Designing a nanobody against a DUF5678 domain-containing protein

The starting design is a 123-residue nanobody with no settled place on its target, a DUF5678 domain-containing protein from the TACK group. All structures and outcomes here are computed predictions, and none has been confirmed by experiment.

The target sequence is: MSEILVLFDEYDKNWSWFMEHYEELAERFDGEFVAIYQQRVVDHEKDIGSLMKRIRKKYPLGQVLVEFVSKEKLAFII

The starting nanobody is: QVQLVESGGGLVQAGGSLRLSCAASGATSSLVYITWFRQAPGKEREFVAAVKLSDGSTTYLPSVKGRFTISRDNAKNTVYLQMSSLKPEDTAVYYCGGLALFSGPYPQYRPYWGQGTQVTVSS

Here is the predicted structure of the unmutated complex.
């Protein structure tokens, strides 16, 4: 499978999973960045720099979705 | 922000040809790949073809290789999918996808999608 297939496919699946679970993620990780790999939270952190350092060492480049979650943004998702 | 607009879909008889277009606008300098996907009713989205914008290299789904050709017009920010020897199994909504890489201290890939264009191949 080409590297590009994985990039598109994994990001789309992780994004859909993230949007579907946003309320739960915001409840659990309010004010943090969450790292999602293969439709699972694999790490989280308030500081994006520290998180990205860990992610870059553990996971293939481009296959982890990193997004900020907040209870204040729940009203904008609906 | 990147916008992608597909066109060129339609109804065609088996053995026929169509050319799909994907026009890109907005922050297009961030795009690394332009890709065609397709999705038939009740099935998952399937990769069809891609072009890497830095060097023009291409990749194809094995079942379409030799029948479909992806190409680009850099001056118009447009990517084409020339489809020939079409089969009923090629019936699907075809989506143009763009994969962008935004520069910064922590670069991250971002996919963008068009709205899709219907291709129907009758027997």
């Amino acid at each position: 499978m080409s590297e590009i297939l994985v990039l598109f496919d994994e990001y789309d699946k992780n994004w859909s999973w993230f949007m579907e679970h946003y309320e739960e993620l915001a409840e659990r990780f309010d004010g943090e960045f969450v790292a999602i790999y293969q439709q699972r939270v694999v790490d989280h952190e308030k500081d994006i720099g520290s998180l990205m350092k860990r992610i870059r060492k553990k996971y293939p480049l481009g296959q982890v979705l990193v997004e900020f979650v907040s209870k204040e943004k729940l009203a904008f998702i609906i | 922000q990147v916008q992608l607009v597909e066109s060129g879909g339609g109804l065609v008889q088996a053995g026929g040809s169509l050319r799909l277009s994907c026009a890109a606008s907005g922050a297009t300098s961030s795009l690394v790949y332009i890709t065609w996907f397709r999705q038939a009713p009740g099935k998952e989205r399937e990769f069809v073809a891609a072009v890497k914008l830095s060097d023009g290299s291409t990749t194809y789904l094995p079942s379409v290789k030799g029948r479909f050709t992806i190409s680009r017009d850099n001056a118009k920010n447009t990517v084409y999918l020339q489809m020939s020897s079409l089969k009923p199994e090629d019936t699907a909504v075809y989506y143009c996808g763009g994969l962008a890489l935004f520069s910064g201290p922590y670069p991250q890939y971002r996919p963008y999608w068009g709205q899709g264009t219907q291709v129907t191949v009758s027997s």

Residues are numbered sequentially along each chain, without an antibody numbering scheme. Each trial mutates the best design so far, called the parent, and is compared with it.

Do Y33R and R110Q together hurt or help the nanobody's predicted binding? They hurt. The pair replaces an aromatic ring in CDR1 with a positive charge and removes a positive charge from CDR3. Neither parent nor variant has a reliable pose, so contacts cannot explain the decline.

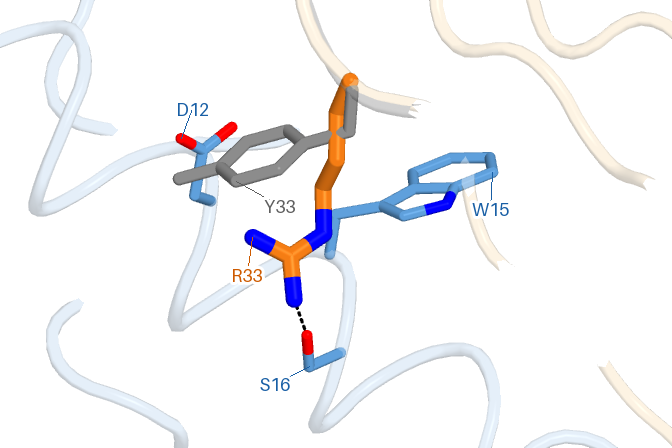
Y33R near target D12, W15 and S16, with the old binder laid onto the new pose, the old side chain gray, the new one orange and target residues blue. Each close-up shows one of several predicted models, with close polar atoms joined by dashes; the text goes by what most predictions agree on, which may be fewer bonds.

If you tried T35I, what would you anticipate for modelled binding? Essentially no change. This CDR1 position trades a small polar side chain for a larger hydrophobic one, but the nanobody's placement remains uncertain, and the parent stays.

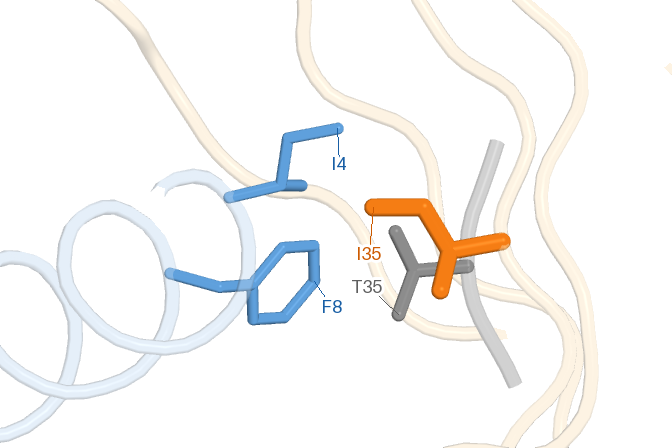
T35I with target I4 and F8.

What is your verdict on P111V: a help, a hindrance or neither? A help, in the prediction. The nanobody now adopts a credible pose, with V111 in CDR3 packed against the target's helical F8 and Y11. Valine offers these rings a branched hydrophobic surface, and removing proline may also let the backbone adjust. P111V is carried forward.

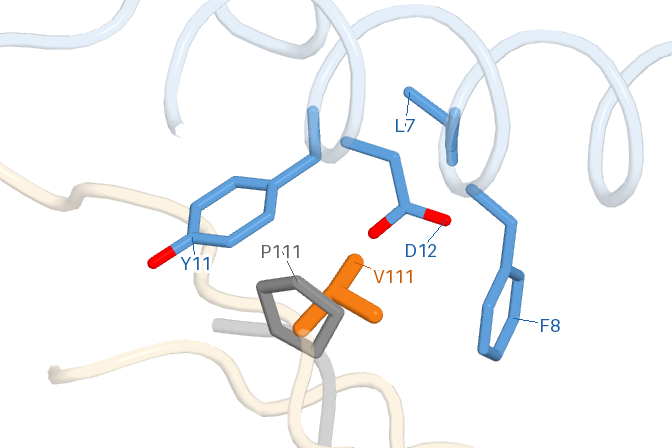
P111V with target L7, F8, Y11 and D12.

Would A50I, G97V and Q108L be a gain or a loss for computed binding? A loss. In the parent, A50 in CDR2 grazes target I4, while G97 and Q108 in CDR3 graze target F8 and V66. With all three made more hydrophobic, the pose becomes unreliable. Added bulk at 50 or 97 may crowd the helix, but no single mutation can be blamed.

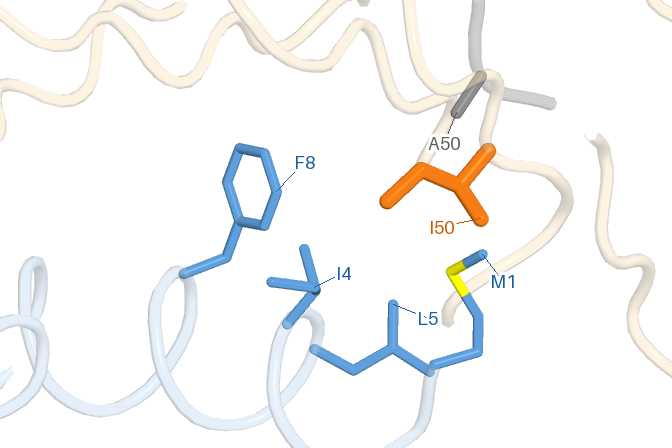
A50I with target M1, I4, L5 and F8.

Does P105A favor or disfavor predicted binding? It does neither. The backbone of P105 in CDR3 hydrogen-bonds to target R56, whereas A105 only brushes that residue. Neither the bond nor the proline ring seems essential here, and the parent is unchanged.

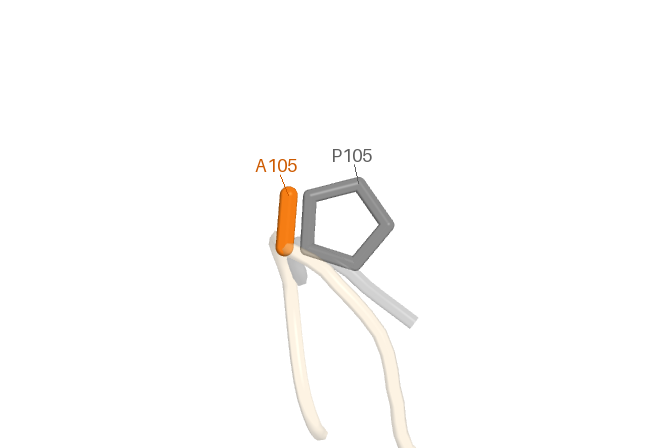
P105A, with no target residue close enough to draw.

Is the K52N variant expected to bind less well than the parent? No, about as well. Neither lysine nor asparagine at this CDR2 position makes a lasting target contact, which probably explains why losing the charge matters so little. The parent stays.

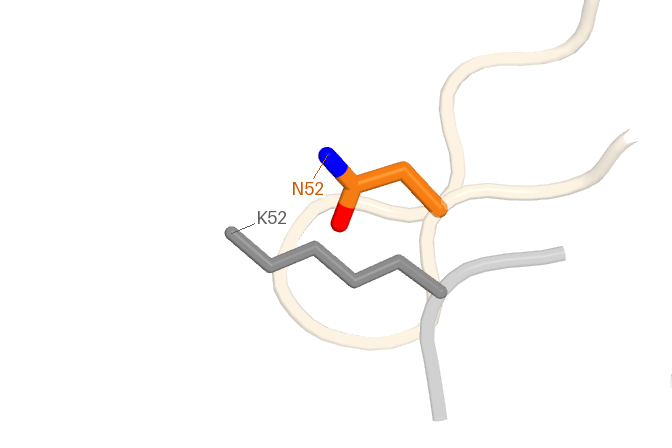
K52N, with no target residue within drawing range.

Does T35I hurt or help modelled binding when the parent carries V111? It helps. T35 packs against target F8, while I35 reaches both F8 and L5, a hydrophobic pair that suits isoleucine better than a hydroxyl-bearing threonine. Nearby, binder Y33 and A50 pick up target M1, and binder L99 shifts from target L7 to I4. The same mutation was neutral earlier, suggesting that it pays off only once the nanobody has a defined seat. T35I joins the parent.

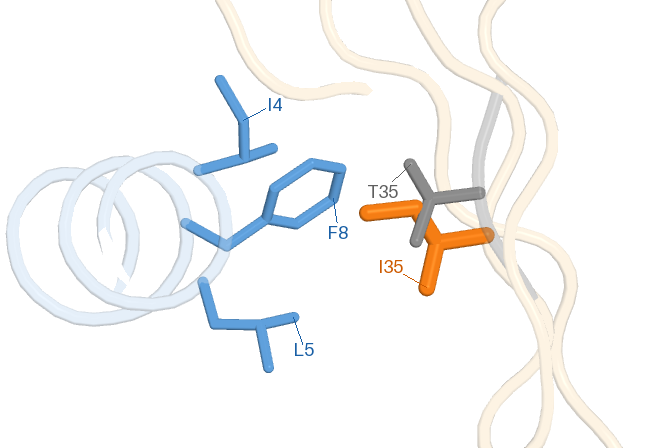
T35I with target I4, L5 and F8.

What would you anticipate for computed binding from S57N? Essentially no change. One small polar residue replaces another in CDR2, and neither keeps contact with the target. The mutation is not retained.

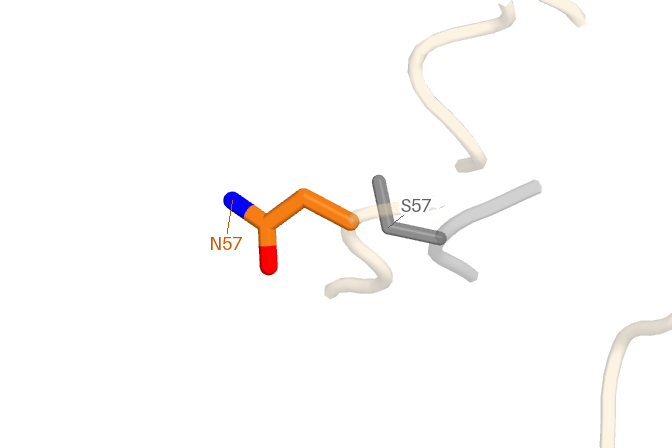
S57N, with no target residue near enough to show.

Are Y106L and R110H, both in CDR3, a help, a hindrance or neither? A predicted hindrance. Y106 lies against target G49 and M52, and leucine keeps M52 while exchanging G49 for I48. R110 packs on target Y11 and forms a salt bridge with E67, whereas the shorter, mostly uncharged histidine only hydrogen-bonds to Y11. The lost salt bridge is a plausible cause, although the lost tyrosine ring may also count.

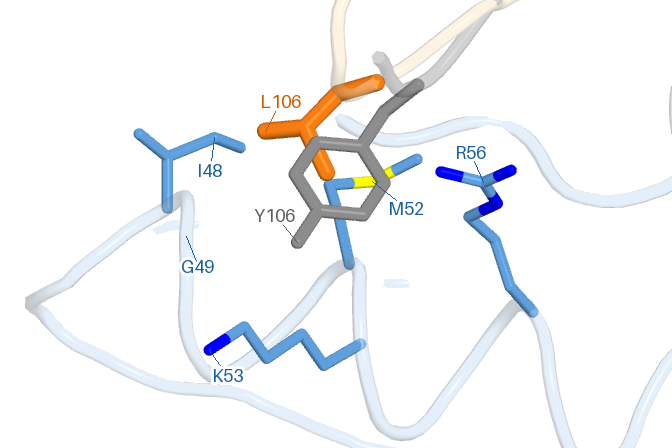
Y106L with target I48, G49, M52, K53 and R56.

Would T59V be a gain or a loss for predicted binding? A loss. Threonine and valine are nearly the same shape, and both pack against target M1 from this CDR2 position. The contacts do not explain why replacing the hydroxyl with a methyl costs anything.

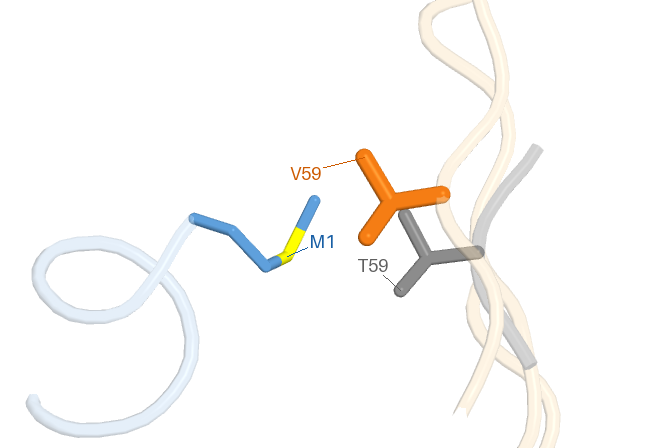
T59V with target M1.

Do Y33Q, P105L and Q108F favor or disfavor modelled binding? They strongly disfavor it. In the parent, the Y33 ring packs against target M1 and I4, while P105 and Q108 lightly touch target R56 and V66. The variant has no dependable pose. Glutamine may be a poor substitute for the ring on that hydrophobic patch, but the two bulkier CDR3 residues could also be responsible.

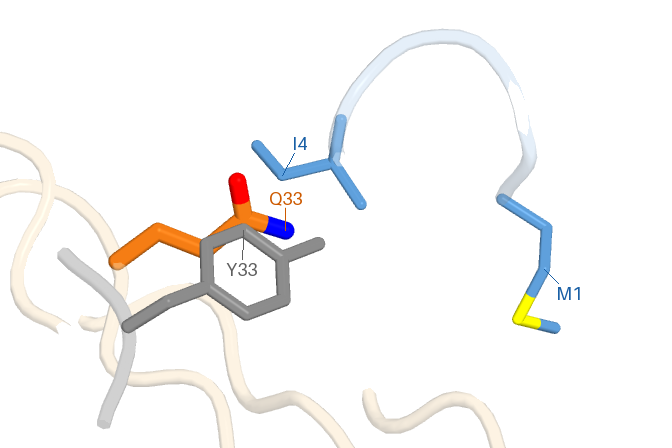
Y33Q with target M1 and I4.

Is a variant with G97D, G98Y and V111F predicted to bind less well than the parent? Yes, far less well. Both CDR3 glycines just touch target F8, and V111 packs against F8 and Y11. The mutations bring a charge and two large rings into this region, and the pose is no longer credible. Overcrowding around F8 is a likely reason, though the three effects cannot be separated.

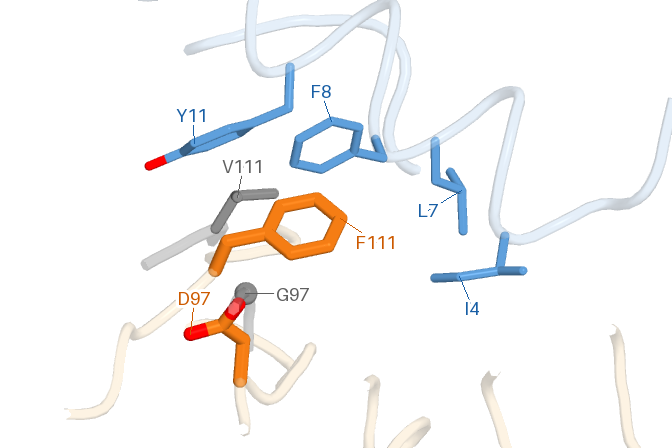
V111F and G97D with target I4, L7, F8 and Y11.

Do K52N, L101W and G104R hurt or help computed binding? They help. None of the three original residues holds a target contact, and neither do N52 or R104. The larger W101 in CDR3, however, reaches L61 in a target loop, and binder Y106 adds packing against target F33 and I48. Tryptophan's extra hydrophobic reach is an appealing explanation, especially as K52N alone was neutral, but R104 could contribute indirectly. All three are carried forward.

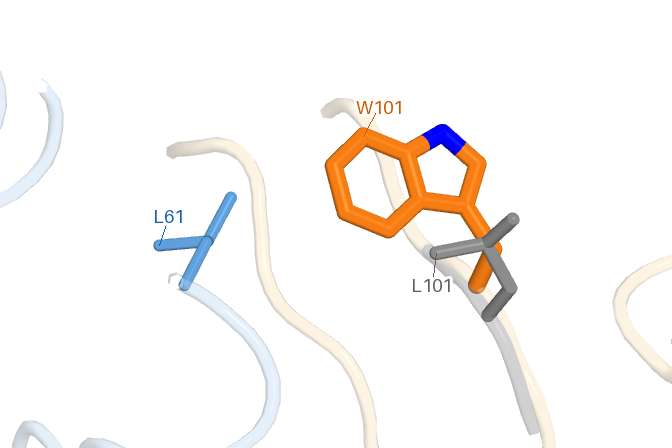
L101W with target L61.

If you tried V51A with P107D, what would you anticipate? A predicted improvement. Position 51 in CDR2 has no stable target contact before or after. In CDR3, P107 only skims target M52 and L61, whereas D107 packs against M52 and forms a salt bridge with target R56. Binder P105 now packs on target I48, and Q108 hydrogen-bonds to the backbone of target V66, although Y106 lets go of target F33, I48 and M52. The new charge pair probably contributes, but V51A is not tested alone. Both mutations enter the parent.

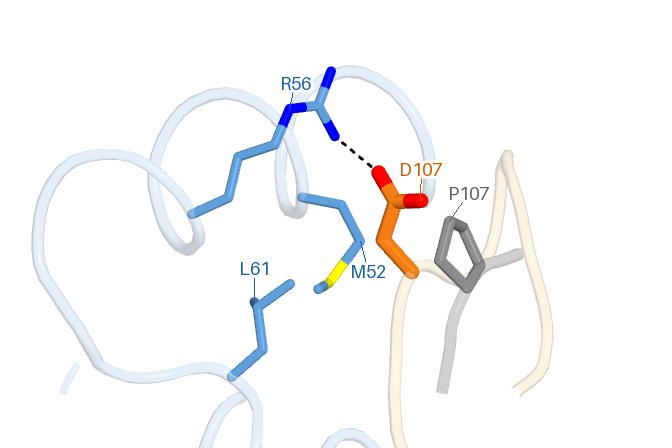
P107D with target M52, R56 and L61.

What is your verdict on D107G for modelled binding? A hindrance. Glycine cannot form the salt bridge and only grazes target M52 and L61. Binder Y106 returns to target I48 and M52, while the P105 packing and Q108 hydrogen bond disappear. Since A51 is still present, this shows that the aspartate itself matters in this parent, perhaps by holding the loop in place.

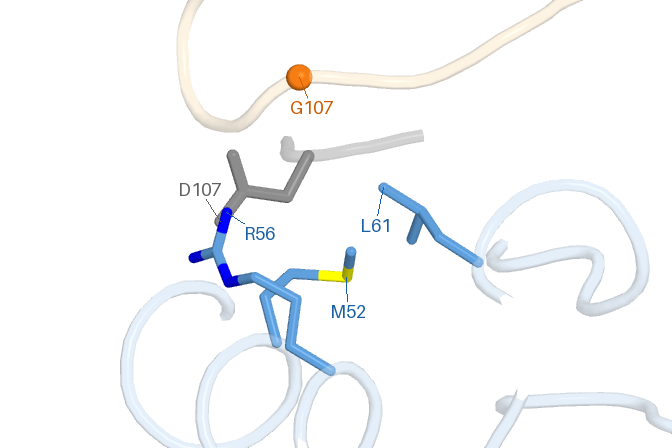
D107G with target M52, R56 and L61.

Would D107Y be a gain or a loss? A large predicted loss. Despite its size, tyrosine makes only glancing contact with target M52, R56 and L61. Binder Y106 again recovers target I48 and M52, and P105 loses I48. Bulk apparently cannot replace a negative charge beside R56.

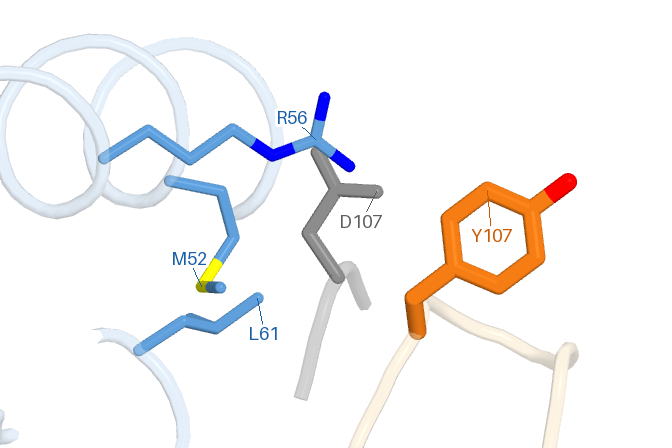
D107Y with target M52, R56 and L61.

Do G97A and D107N favor or disfavor computed binding? They disfavor it by a wide margin. A97 packs against target F8, which glycine merely brushes. N107 resembles aspartate in shape but lacks its charge, so the salt bridge vanishes, leaving faint contacts with target M52 and L61. Binder Y106 regains M52, and Q108 loses its hydrogen bond. The result fits a need for charge at 107, though A97 may share the blame.

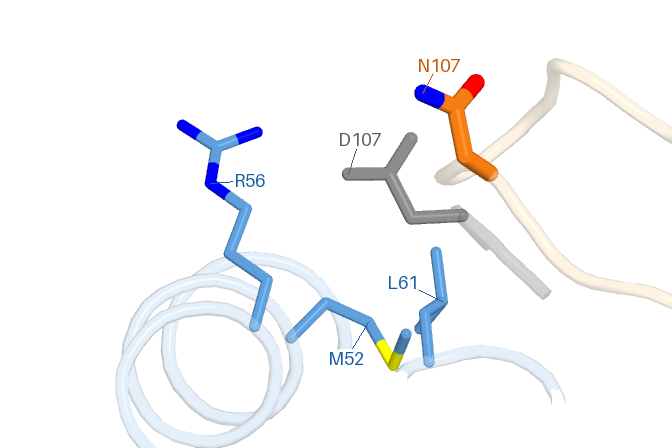
D107N with target M52, R56 and L61.

The best design overall carries T35I, V51A, K52N, L101W, G104R, P107D and P111V. It is predicted to bind far better than the start, with moderate confidence in its interface.

Its sequence is: QVQLVESGGGLVQAGGSLRLSCAASGATSSLVYIIWFRQAPGKEREFVAAANLSDGSTTYLPSVKGRFTISRDNAKNTVYLQMSSLKPEDTAVYYCGGLAWFSRPYDQYRVYWGQGTQVTVSS

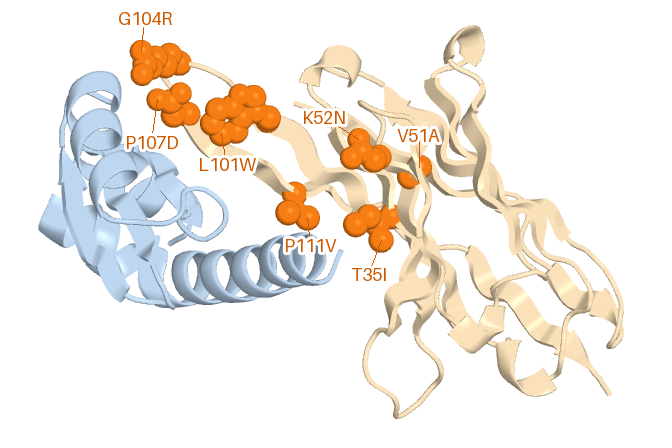
The final complex, with the target pale blue, the binder pale orange and side chains that differ from the start as orange spheres.

The predictions favor a binder that covers the target's hydrophobic N-terminal stretch, especially F8. Branched hydrophobic residues suit binder positions 35 and 111, supported by L99 and the aromatic Y33, F37, F47 and W113, with A50 and T59 against target M1. Around that patch, the modelled interface pairs opposite charges: binder D107 with target R56, R110 with target E67, and framework R45 with target D12. The evidence is most direct for aspartate at 107, while the framework contacts are untested. A large aromatic at 101 reaches target L61, and Q108 hydrogen-bonds to the backbone of target V66.

The predictions argue against removing the negative charge at 107 or replacing T59 with valine. Less certainly, because those mutations come in groups, they discourage crowding F8 from positions 97, 98 and 111, or giving up Y33, Q108 or R110. Binder positions 52 and 57 appear tolerant. Binder R104 ends up near the like-charged target R56, so its presence in the best design is no evidence that the target favors a positive charge there.